# Substitutions in a nanobody against a Bacillus YolD-like protein

The target is a YolD-like family protein from Bacillus, and the binder is a 122-residue nanobody. All structures and binding outcomes here are computational estimates, and none has been measured.

Target sequence: MLRDRGTIKWTAMMLPEHVARLKHDLAETKKTDKPIIDQQQTEEFESTIAYAMSVNKSLTFSVYNSGNINQLKGFTQYINYEKKMLHIKDLSHETHFIILDDIVGVSYD

Starting design: EVQLVESGGGLVQPGGSLRLSCAASGFTLSRAIMGWFRQAPGQEREFVAWILSRGRFTYYSDSAKGRFTISRDNAKNTVYLQMNSLKPEDTGVYFCAKILVMYAGGGVESSWGQGTQVTVSS

In silico complex, binder last:
């Protein structure tokens, strides 16, 4: 197995028109259970996050935590798919560590 | 342990087709972002295509658009690259990749296979 670390320019791989067609289905807020996110929504989140990283655009994340959905606005700095974690820098430059599987919504606003 | 084994390369005439396969093991393919990269002799490894975790979104380099199709079969733990209308410029070693980390600055960390040789000659 080869592990490669370097600057391969992945940002040229994203097309803006694909991002413009993304639709966000935020599950209705319930105080007890985590919203169920289907395969289409998961991929839409992945695409939105990757594009926003490529153009350094902030996103609003809806994050499930112990029966609540909280909003976090910030710039994704790092995605680790192996550890399933994002590093998000908020508008006050504070870094938040968010578990990928806890994201239940993503929007540009 | 992540293992990626590419196959399906070979010698083909211009205008021909090949289907590359990437057999994946050691991870849950249906949760992984996968890609194909290629490297011609004396050149840097370049992006060809990538496919998001469920396969709904695919992206291609300008040179691959309209000719190549990336796909996945999660039941077989396999990713494919169908290459049509092959040109001599497509000659190189093709690598399957599992994307591990993305950085805001544009860098990635990936697991790579050993590659499969594609030769397009007149």
């Amino acid at each position: 197995m080869l592990r490669d670390r370097g600057t391969i320019k992945w940002t040229a791989m994203m097309l803006p028109e694909h991002v413009a067609r993304l639709k966000h289905d935020l599950a209705e807020t319930k105080k007890t259970d985590k919203p169920i996110i289907d395969q289409q929504q998961t991929e839409e989140f992945e695409s939105t996050i990757a594009y926003a990283m490529s153009v350094n655009k902030s996103l609003t994340f809806s994050v499930y935590n112990s029966g609540n959905i909280n909003q976090l606005k910030g710039f994704t700095q790092y995605i680790n798919y192996e550890k399933k974690m994002l590093h998000i820098k908020d508008l006050s430059h504070e870094t938040h560590f968010i578990i990928l599987d806890d994201i239940v919504g993503v929007s540009y606003d | 342990e992540v293992q990626l084994v590419e196959s399906g390369g070979g010698l083909v005439q211009p205008g021909g087709s090949l289907r590359l396969s990437c057999a994946a093991s050691g991870f849950t393919l249906s949760r992984a972002i996968m890609g194909w990269f290629r490297q011609a002799p004396g050149q840097e490894r370049e992006f060809v295509a990538w496919i998001l975790s469920r396969g709904r979104f695919t992206y291609y380099s300008d040179s691959a658009k309209g000719r190549f199709t990336i796909s996945r079969d999660n039941a077989k733990n396999t990713v494919y690259l169908q290459m049509n209308s092959l040109k001599p410029e497509d000659t190189g070693v093709y690598f399957c990749a599992k994307i591990l980390v993305m950085y805001a600055g544009g860098g990635v960390e990936s697991s790579w296979g050993q590659g499969t040789q594609v030769t397009v000659s007149s």

Numbering runs sequentially along each chain, without an antibody scheme. The nanobody's CDR2 loop lies against a target helix carrying the acidic Glu43, Glu44 and Glu46. CDR3 runs beside a target strand, forming backbone hydrogen bonds with Gln77, Ile79 and, just beyond the strand, Tyr81. From CDR1, Ile33 also rests on that tyrosine.

Each design is compared with the baseline, the best sequence so far, which is initially the starting design.

## V108K

Val108 in CDR3, which has no consistent contact with the target, becomes lysine. Predicted affinity decreases sharply, and the complex cannot be modelled reliably. A charge here may disturb the loop, but no lost contact explains the result.

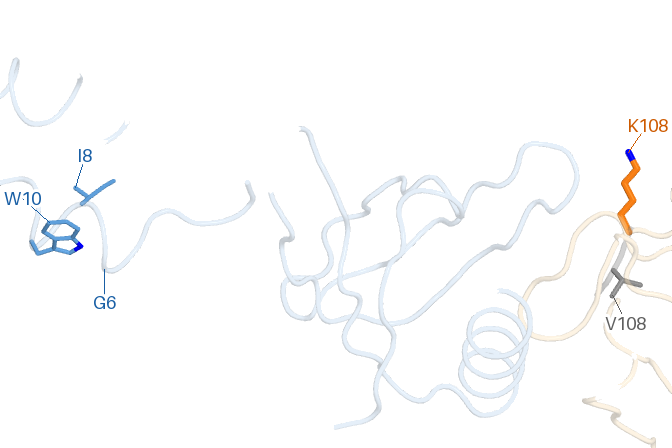
V108K, with the old side chain gray, the new one orange, and target residues Gly6, Ile8 and Trp10 blue. These views use one predicted model apiece and draw its polar contacts as dashes; a bond that most other predictions lack is treated as absent in the text.

## R56H

In CDR2, Arg56 lies against the target's Gln40 and forms a salt bridge with Glu44. With histidine there, computed binding is about the same, and the baseline stays. His56 only grazes the target's Glu43, suggesting that the salt bridge is dispensable.

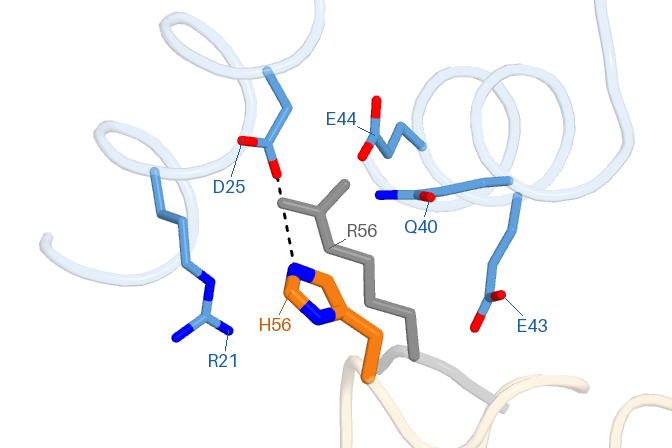
R56H with target residues Gln40, Glu43 and Glu44.

## L100G

Glycine replaces Leu100 of CDR3, whose backbone hydrogen-bonds to that of the target's Tyr81. This design is expected to be a much weaker binder, and its placement is uncertain. Glycine can form the same bond, but its flexibility may leave the loop poorly aligned.

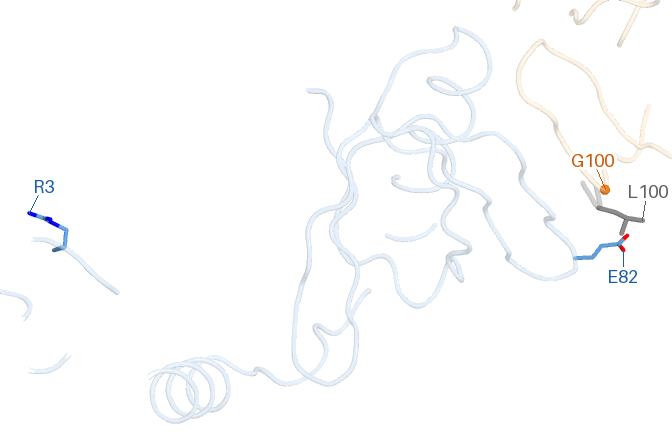
L100G with target residues Arg3 and Glu82.

## R56G

The binder's Arg56, partner of the target's Gln40 and Glu44, now becomes glycine. Computed binding goes down. The nanobody shifts, with Gly56 just brushing the target's Glu43 and Arg54 gaining a hydrogen bond to its Gln39. Since histidine also gives up the salt bridge, a looser loop is the likelier cause.

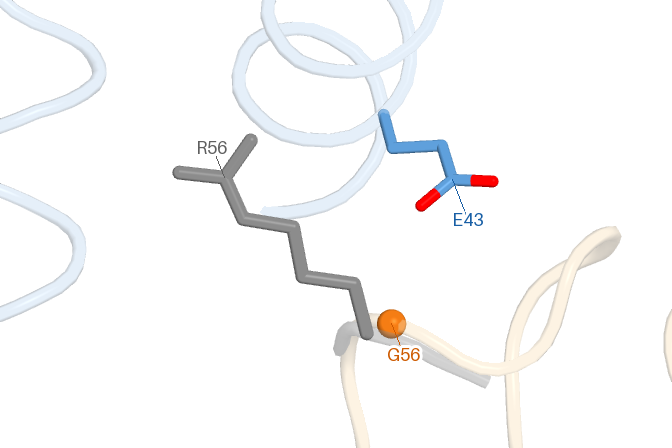
R56G near target Glu43, with the old binder superimposed on the new pose.

## L100V

Valine takes the place of Leu100, the binder's backbone partner for target Tyr81. The design is predicted to bind far worse, and no dependable arrangement emerges. Valine is hydrophobic too, so its shorter reach or its branching next to the backbone may be the problem.

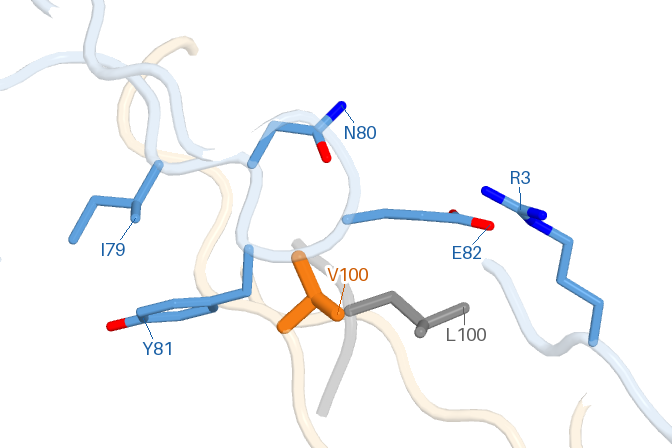
L100V overlaid on the earlier pose, with target residues Ile79, Asn80, Tyr81 and Glu82.

## G106F

Gly106 of CDR3, with no persistent target contact, becomes phenylalanine. The modelled interface deteriorates, leaving the nanobody's position unclear. The contacts offer no explanation, though the loop may need glycine's small size to turn.

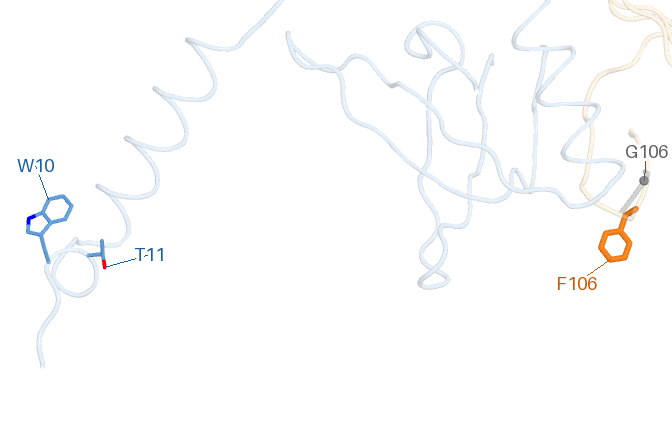
G106F with target residues Trp10 and Thr11.

## E109Y

Tyrosine replaces Glu109, another CDR3 residue without a regular partner on the target. Predicted affinity decreases. No trustworthy model of the complex results, so the cause remains open.

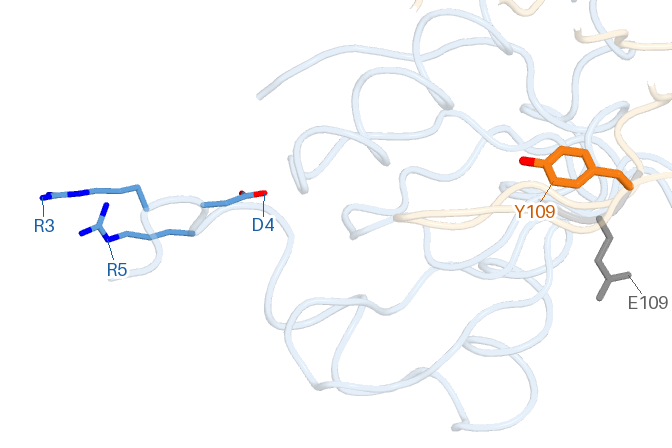
E109Y with target residues Arg3, Asp4 and Arg5.

## F57Y

Phe57 in CDR2 rests on the target's Glu43 and Glu44, and tyrosine adds a hydroxyl to its ring. This design is predicted to bind better and becomes the baseline. Tyr57 keeps both contacts and also reaches the target's His18 and Ser47. A ring with a polar tip probably suits this polar surface.

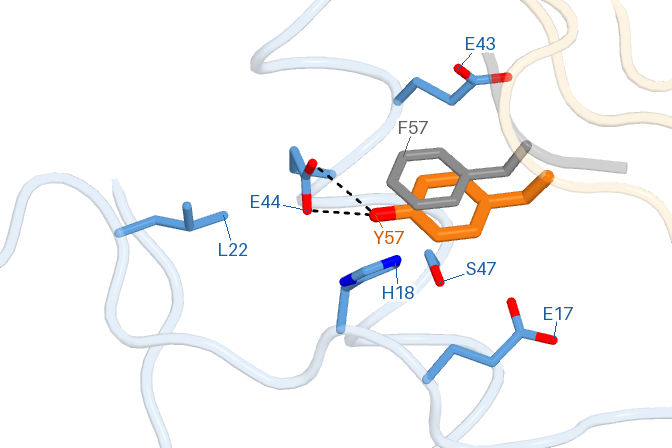
F57Y with target residues His18, Glu43, Glu44 and Ser47.

## Y103G

In the new baseline, Tyr103 of CDR3 lies against the target's Tyr78 and Arg5, hydrogen-bonding to the latter. When it becomes glycine, computed binding goes down steeply.

Gly103 merely skims the target's Met53, Gln77 and Tyr78. Some packing appears elsewhere, but a salt bridge from binder Arg31 to target Asp101 is among the losses. The ring likely helps brace CDR3 against the strand.

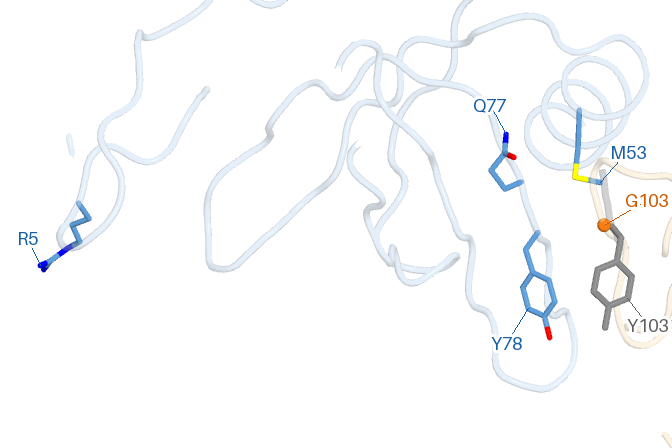
Y103G with target residues Arg5, Met53, Gln77 and Tyr78.

## L52S

Leu52 of CDR2, which sits against Glu43, Glu46 and Ser47 on the target helix, becomes serine. The modelled interface improves, and L52S joins F57Y in the baseline.

Ser52 hydrogen-bonds to the target's Glu43 and the nanobody resettles. Its Trp50 meets target Ala50, its Tyr59 meets Tyr51, and its Arg54 bonds to Gln39, while contacts with the target's Met1, Ile8 and Asp101 disappear. A small polar residue may let CDR2 fit the acidic helix more closely.

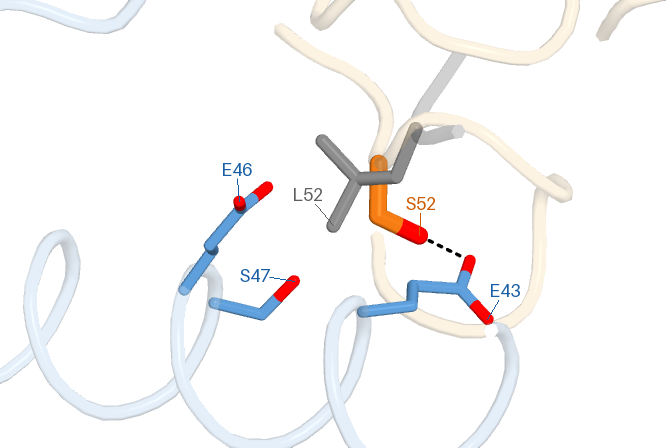
L52S with target residues Glu43, Glu46 and Ser47.

## E109P

The binder's Glu109, with no lasting target contact in this baseline, becomes proline. The result is expected to be a far weaker binder. Pro109 has no regular partner either, but the nanobody moves and, despite new contacts elsewhere, loses CDR2 hydrogen bonds to the target's Glu43 and Gln39. Proline's constrained backbone may reshape CDR3 and displace the whole binder.

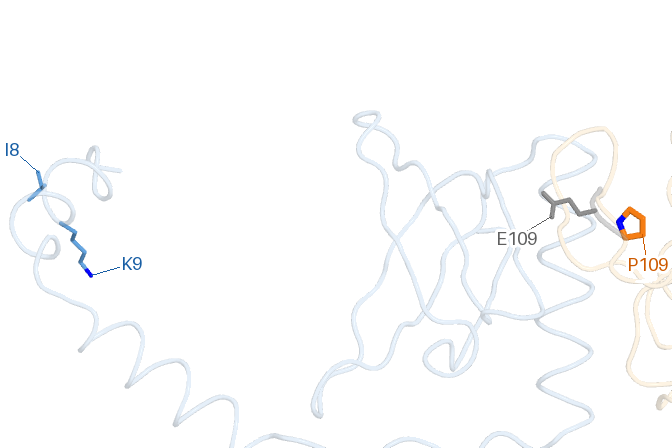
E109P with target residues Ile8 and Lys9.

## M102V

Met102 of CDR3 nestles among the target's Ala50, Met53, Ile79 and Tyr81, and pairs its backbone with Ile79. With valine here, predicted affinity decreases greatly and the binding geometry is unresolved. Valine is probably too short to fill this hydrophobic patch between helix and strand.

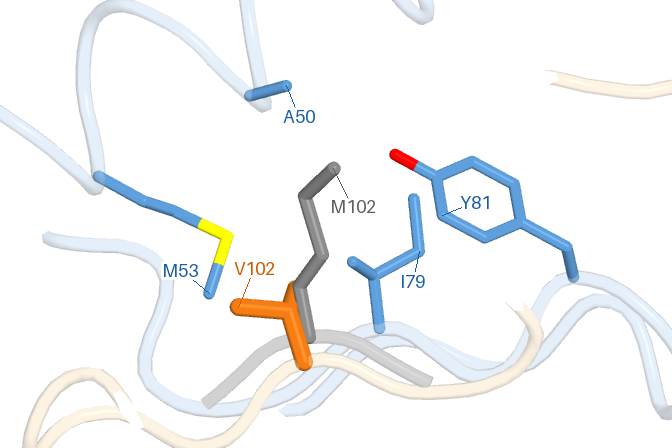
M102V overlaid on the earlier pose, with target residues Ala50, Met53, Ile79 and Tyr81.

## M102I

Isoleucine replaces the binder's Met102 in that same patch. This design is predicted to bind much worse, again without a reliable placement. Isoleucine is about as large as methionine, so the site seems to need a long, flexible, unbranched chain.

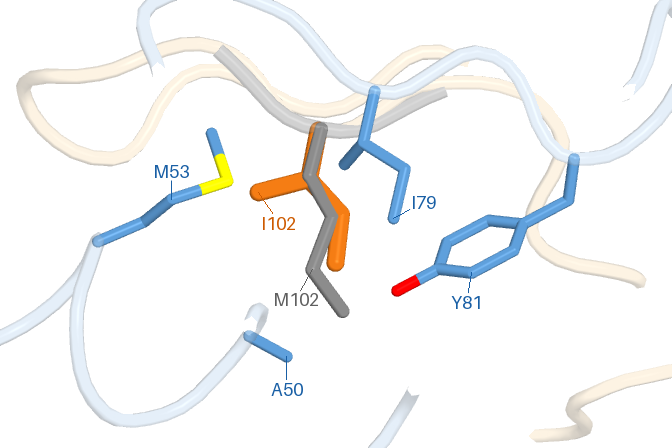
M102I with target residues Ala50, Met53, Ile79 and Tyr81.

## S53R

Ser53 in CDR2, only lightly in contact with the target's Glu43, becomes arginine. Computed binding goes up substantially, and S53R is carried forward.

Arg53 forms a salt bridge with the target's Glu46, which the binder's Trp50 now touches too. Some packing against target Gln39 and Ile79 is lost. The likely benefit is a positive charge on a chain long enough to reach the acidic helix.

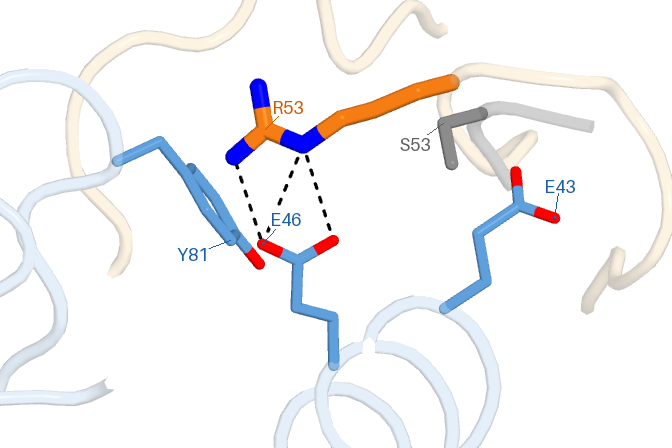
S53R with target residues Glu43, Glu46 and Tyr81.

## I99L

Ile99 of CDR3 leans on the target's Tyr81 and is exchanged for its isomer, leucine. The modelled interface deteriorates markedly. Leu99 still touches the ring, but the nanobody shifts and its Trp50 leaves target Glu46. Isoleucine's exact shape may help set the binder's orientation.

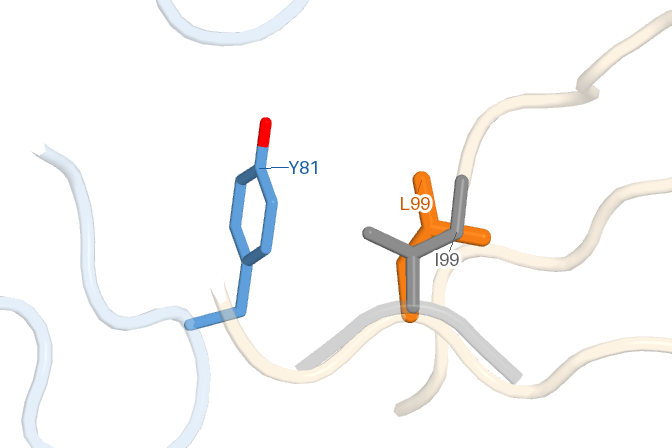
I99L with target residue Tyr81.

## A104Y

Ala104 in CDR3 touches the target's Gln77 and shares a backbone hydrogen bond with it. Substituting tyrosine leaves predicted affinity essentially unchanged, so alanine stays. Tyr104 keeps those interactions and adds the target's Asn56, Phe75 and Thr76. These extra contacts may be too peripheral to matter.

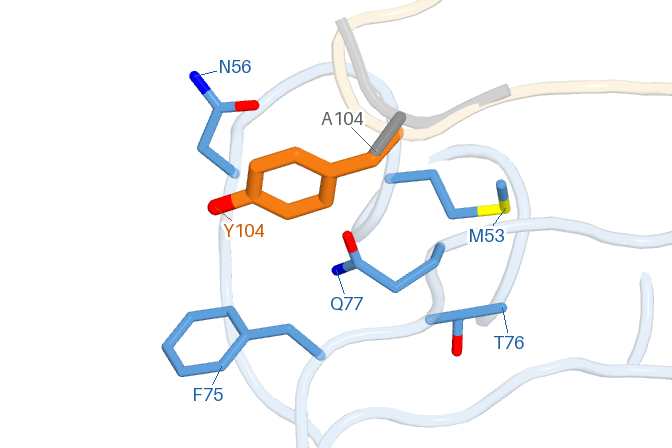
A104Y with target residues Asn56, Phe75, Thr76 and Gln77.

## R54G

Glycine replaces Arg54 of CDR2, which hydrogen-bonds to the target's Gln39 and meets Glu43 through both packing and a backbone bond. The design is predicted to bind about as well, and the baseline holds. Only the backbone bond survives, suggesting that this arginine's side chain adds little.

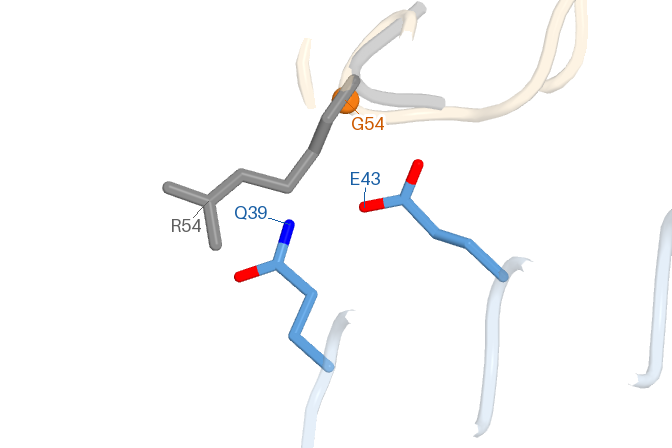
R54G with target residues Gln39 and Glu43.

## L100F

The binder's Leu100, now touching target Glu82 as well as bonding to Tyr81, becomes phenylalanine. Computed binding holds roughly level, and leucine is retained. Phe100 preserves both interactions. Taken with glycine and valine on an earlier baseline, this suggests that the position needs a fairly large side chain.

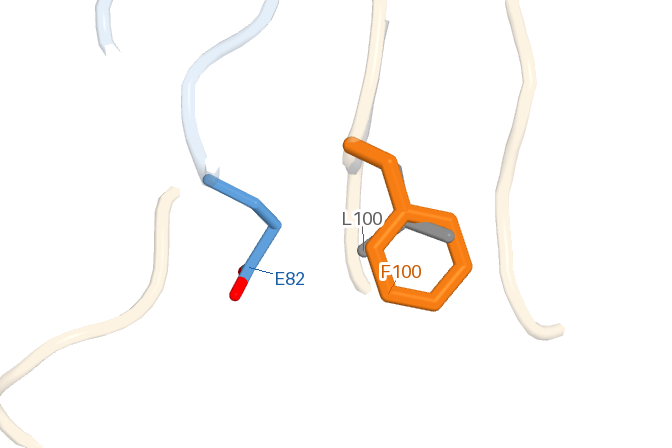
L100F with target residue Glu82.

## I99E

Glutamate replaces the binder's Ile99 against the target's Tyr81. Predicted affinity decreases by a wide margin. Glu99 keeps the contact, but the nanobody repositions, picking up contacts with target Met53 and Ser54. As with leucine, losing isoleucine's shape may be responsible, and a partly buried charge could add to the cost.

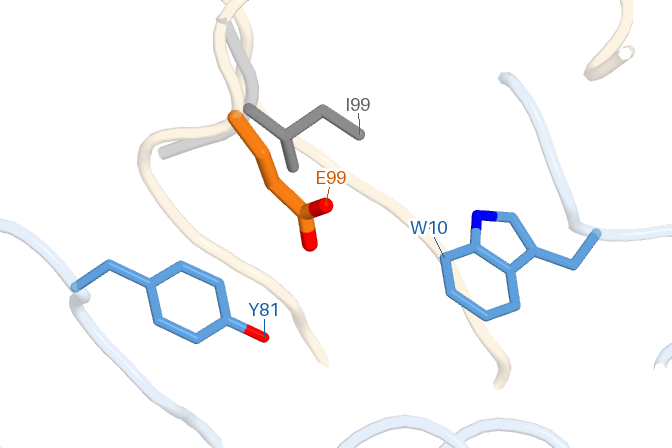
I99E with target residues Trp10 and Tyr81, and the old binder superimposed on the new pose.

## L52S, S53R and F57Y together

The best design of the series carries these three CDR2 substitutions. It is expected to be a much stronger binder than the starting design, and its interface is modelled with confidence.

Its sequence: EVQLVESGGGLVQPGGSLRLSCAASGFTLSRAIMGWFRQAPGQEREFVAWISRRGRYTYYSDSAKGRFTISRDNAKNTVYLQMNSLKPEDTGVYFCAKILVMYAGGGVESSWGQGTQVTVSS

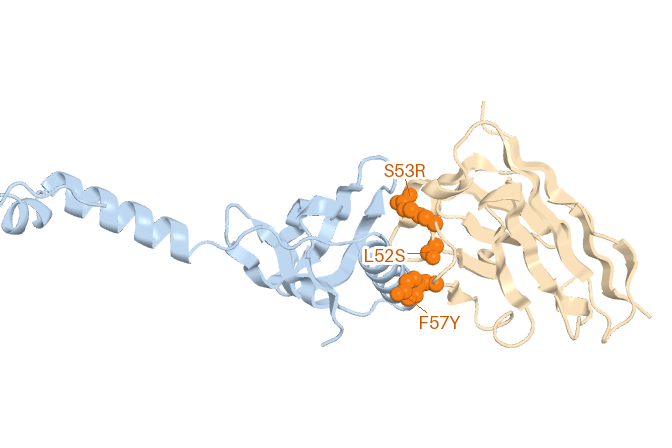
The whole complex, with the target pale blue, the binder pale orange, and the L52S, S53R and F57Y side chains as orange spheres.

## What this target wants from a binder

Along the target's acidic helix, the predictions favor polar and well-placed positive side chains in CDR2: a small hydrogen-bonding serine at 52 for Glu43, arginine at 53 for Glu46, and tyrosine at 57 across Glu43, Glu44 and Ser47. Charge appears less important at binder positions 54 and 56, although glycine at 56 is disfavored.

Along the target's strand, they favor CDR3 backbone pairing supported by hydrophobic side chains of particular shapes. That means isoleucine at 99 against target Tyr81, leucine or phenylalanine at 100, methionine at 102 between helix and strand, and tyrosine at 103 against target Tyr78.

The predictions argue against leucine or glutamate at binder position 99, glycine at 100 or 103, and branching next to the backbone at 100 or 102. They also urge care at 106, 108 and 109, where every substitution tried lowers computed binding even though the original residues have little direct contact with the target.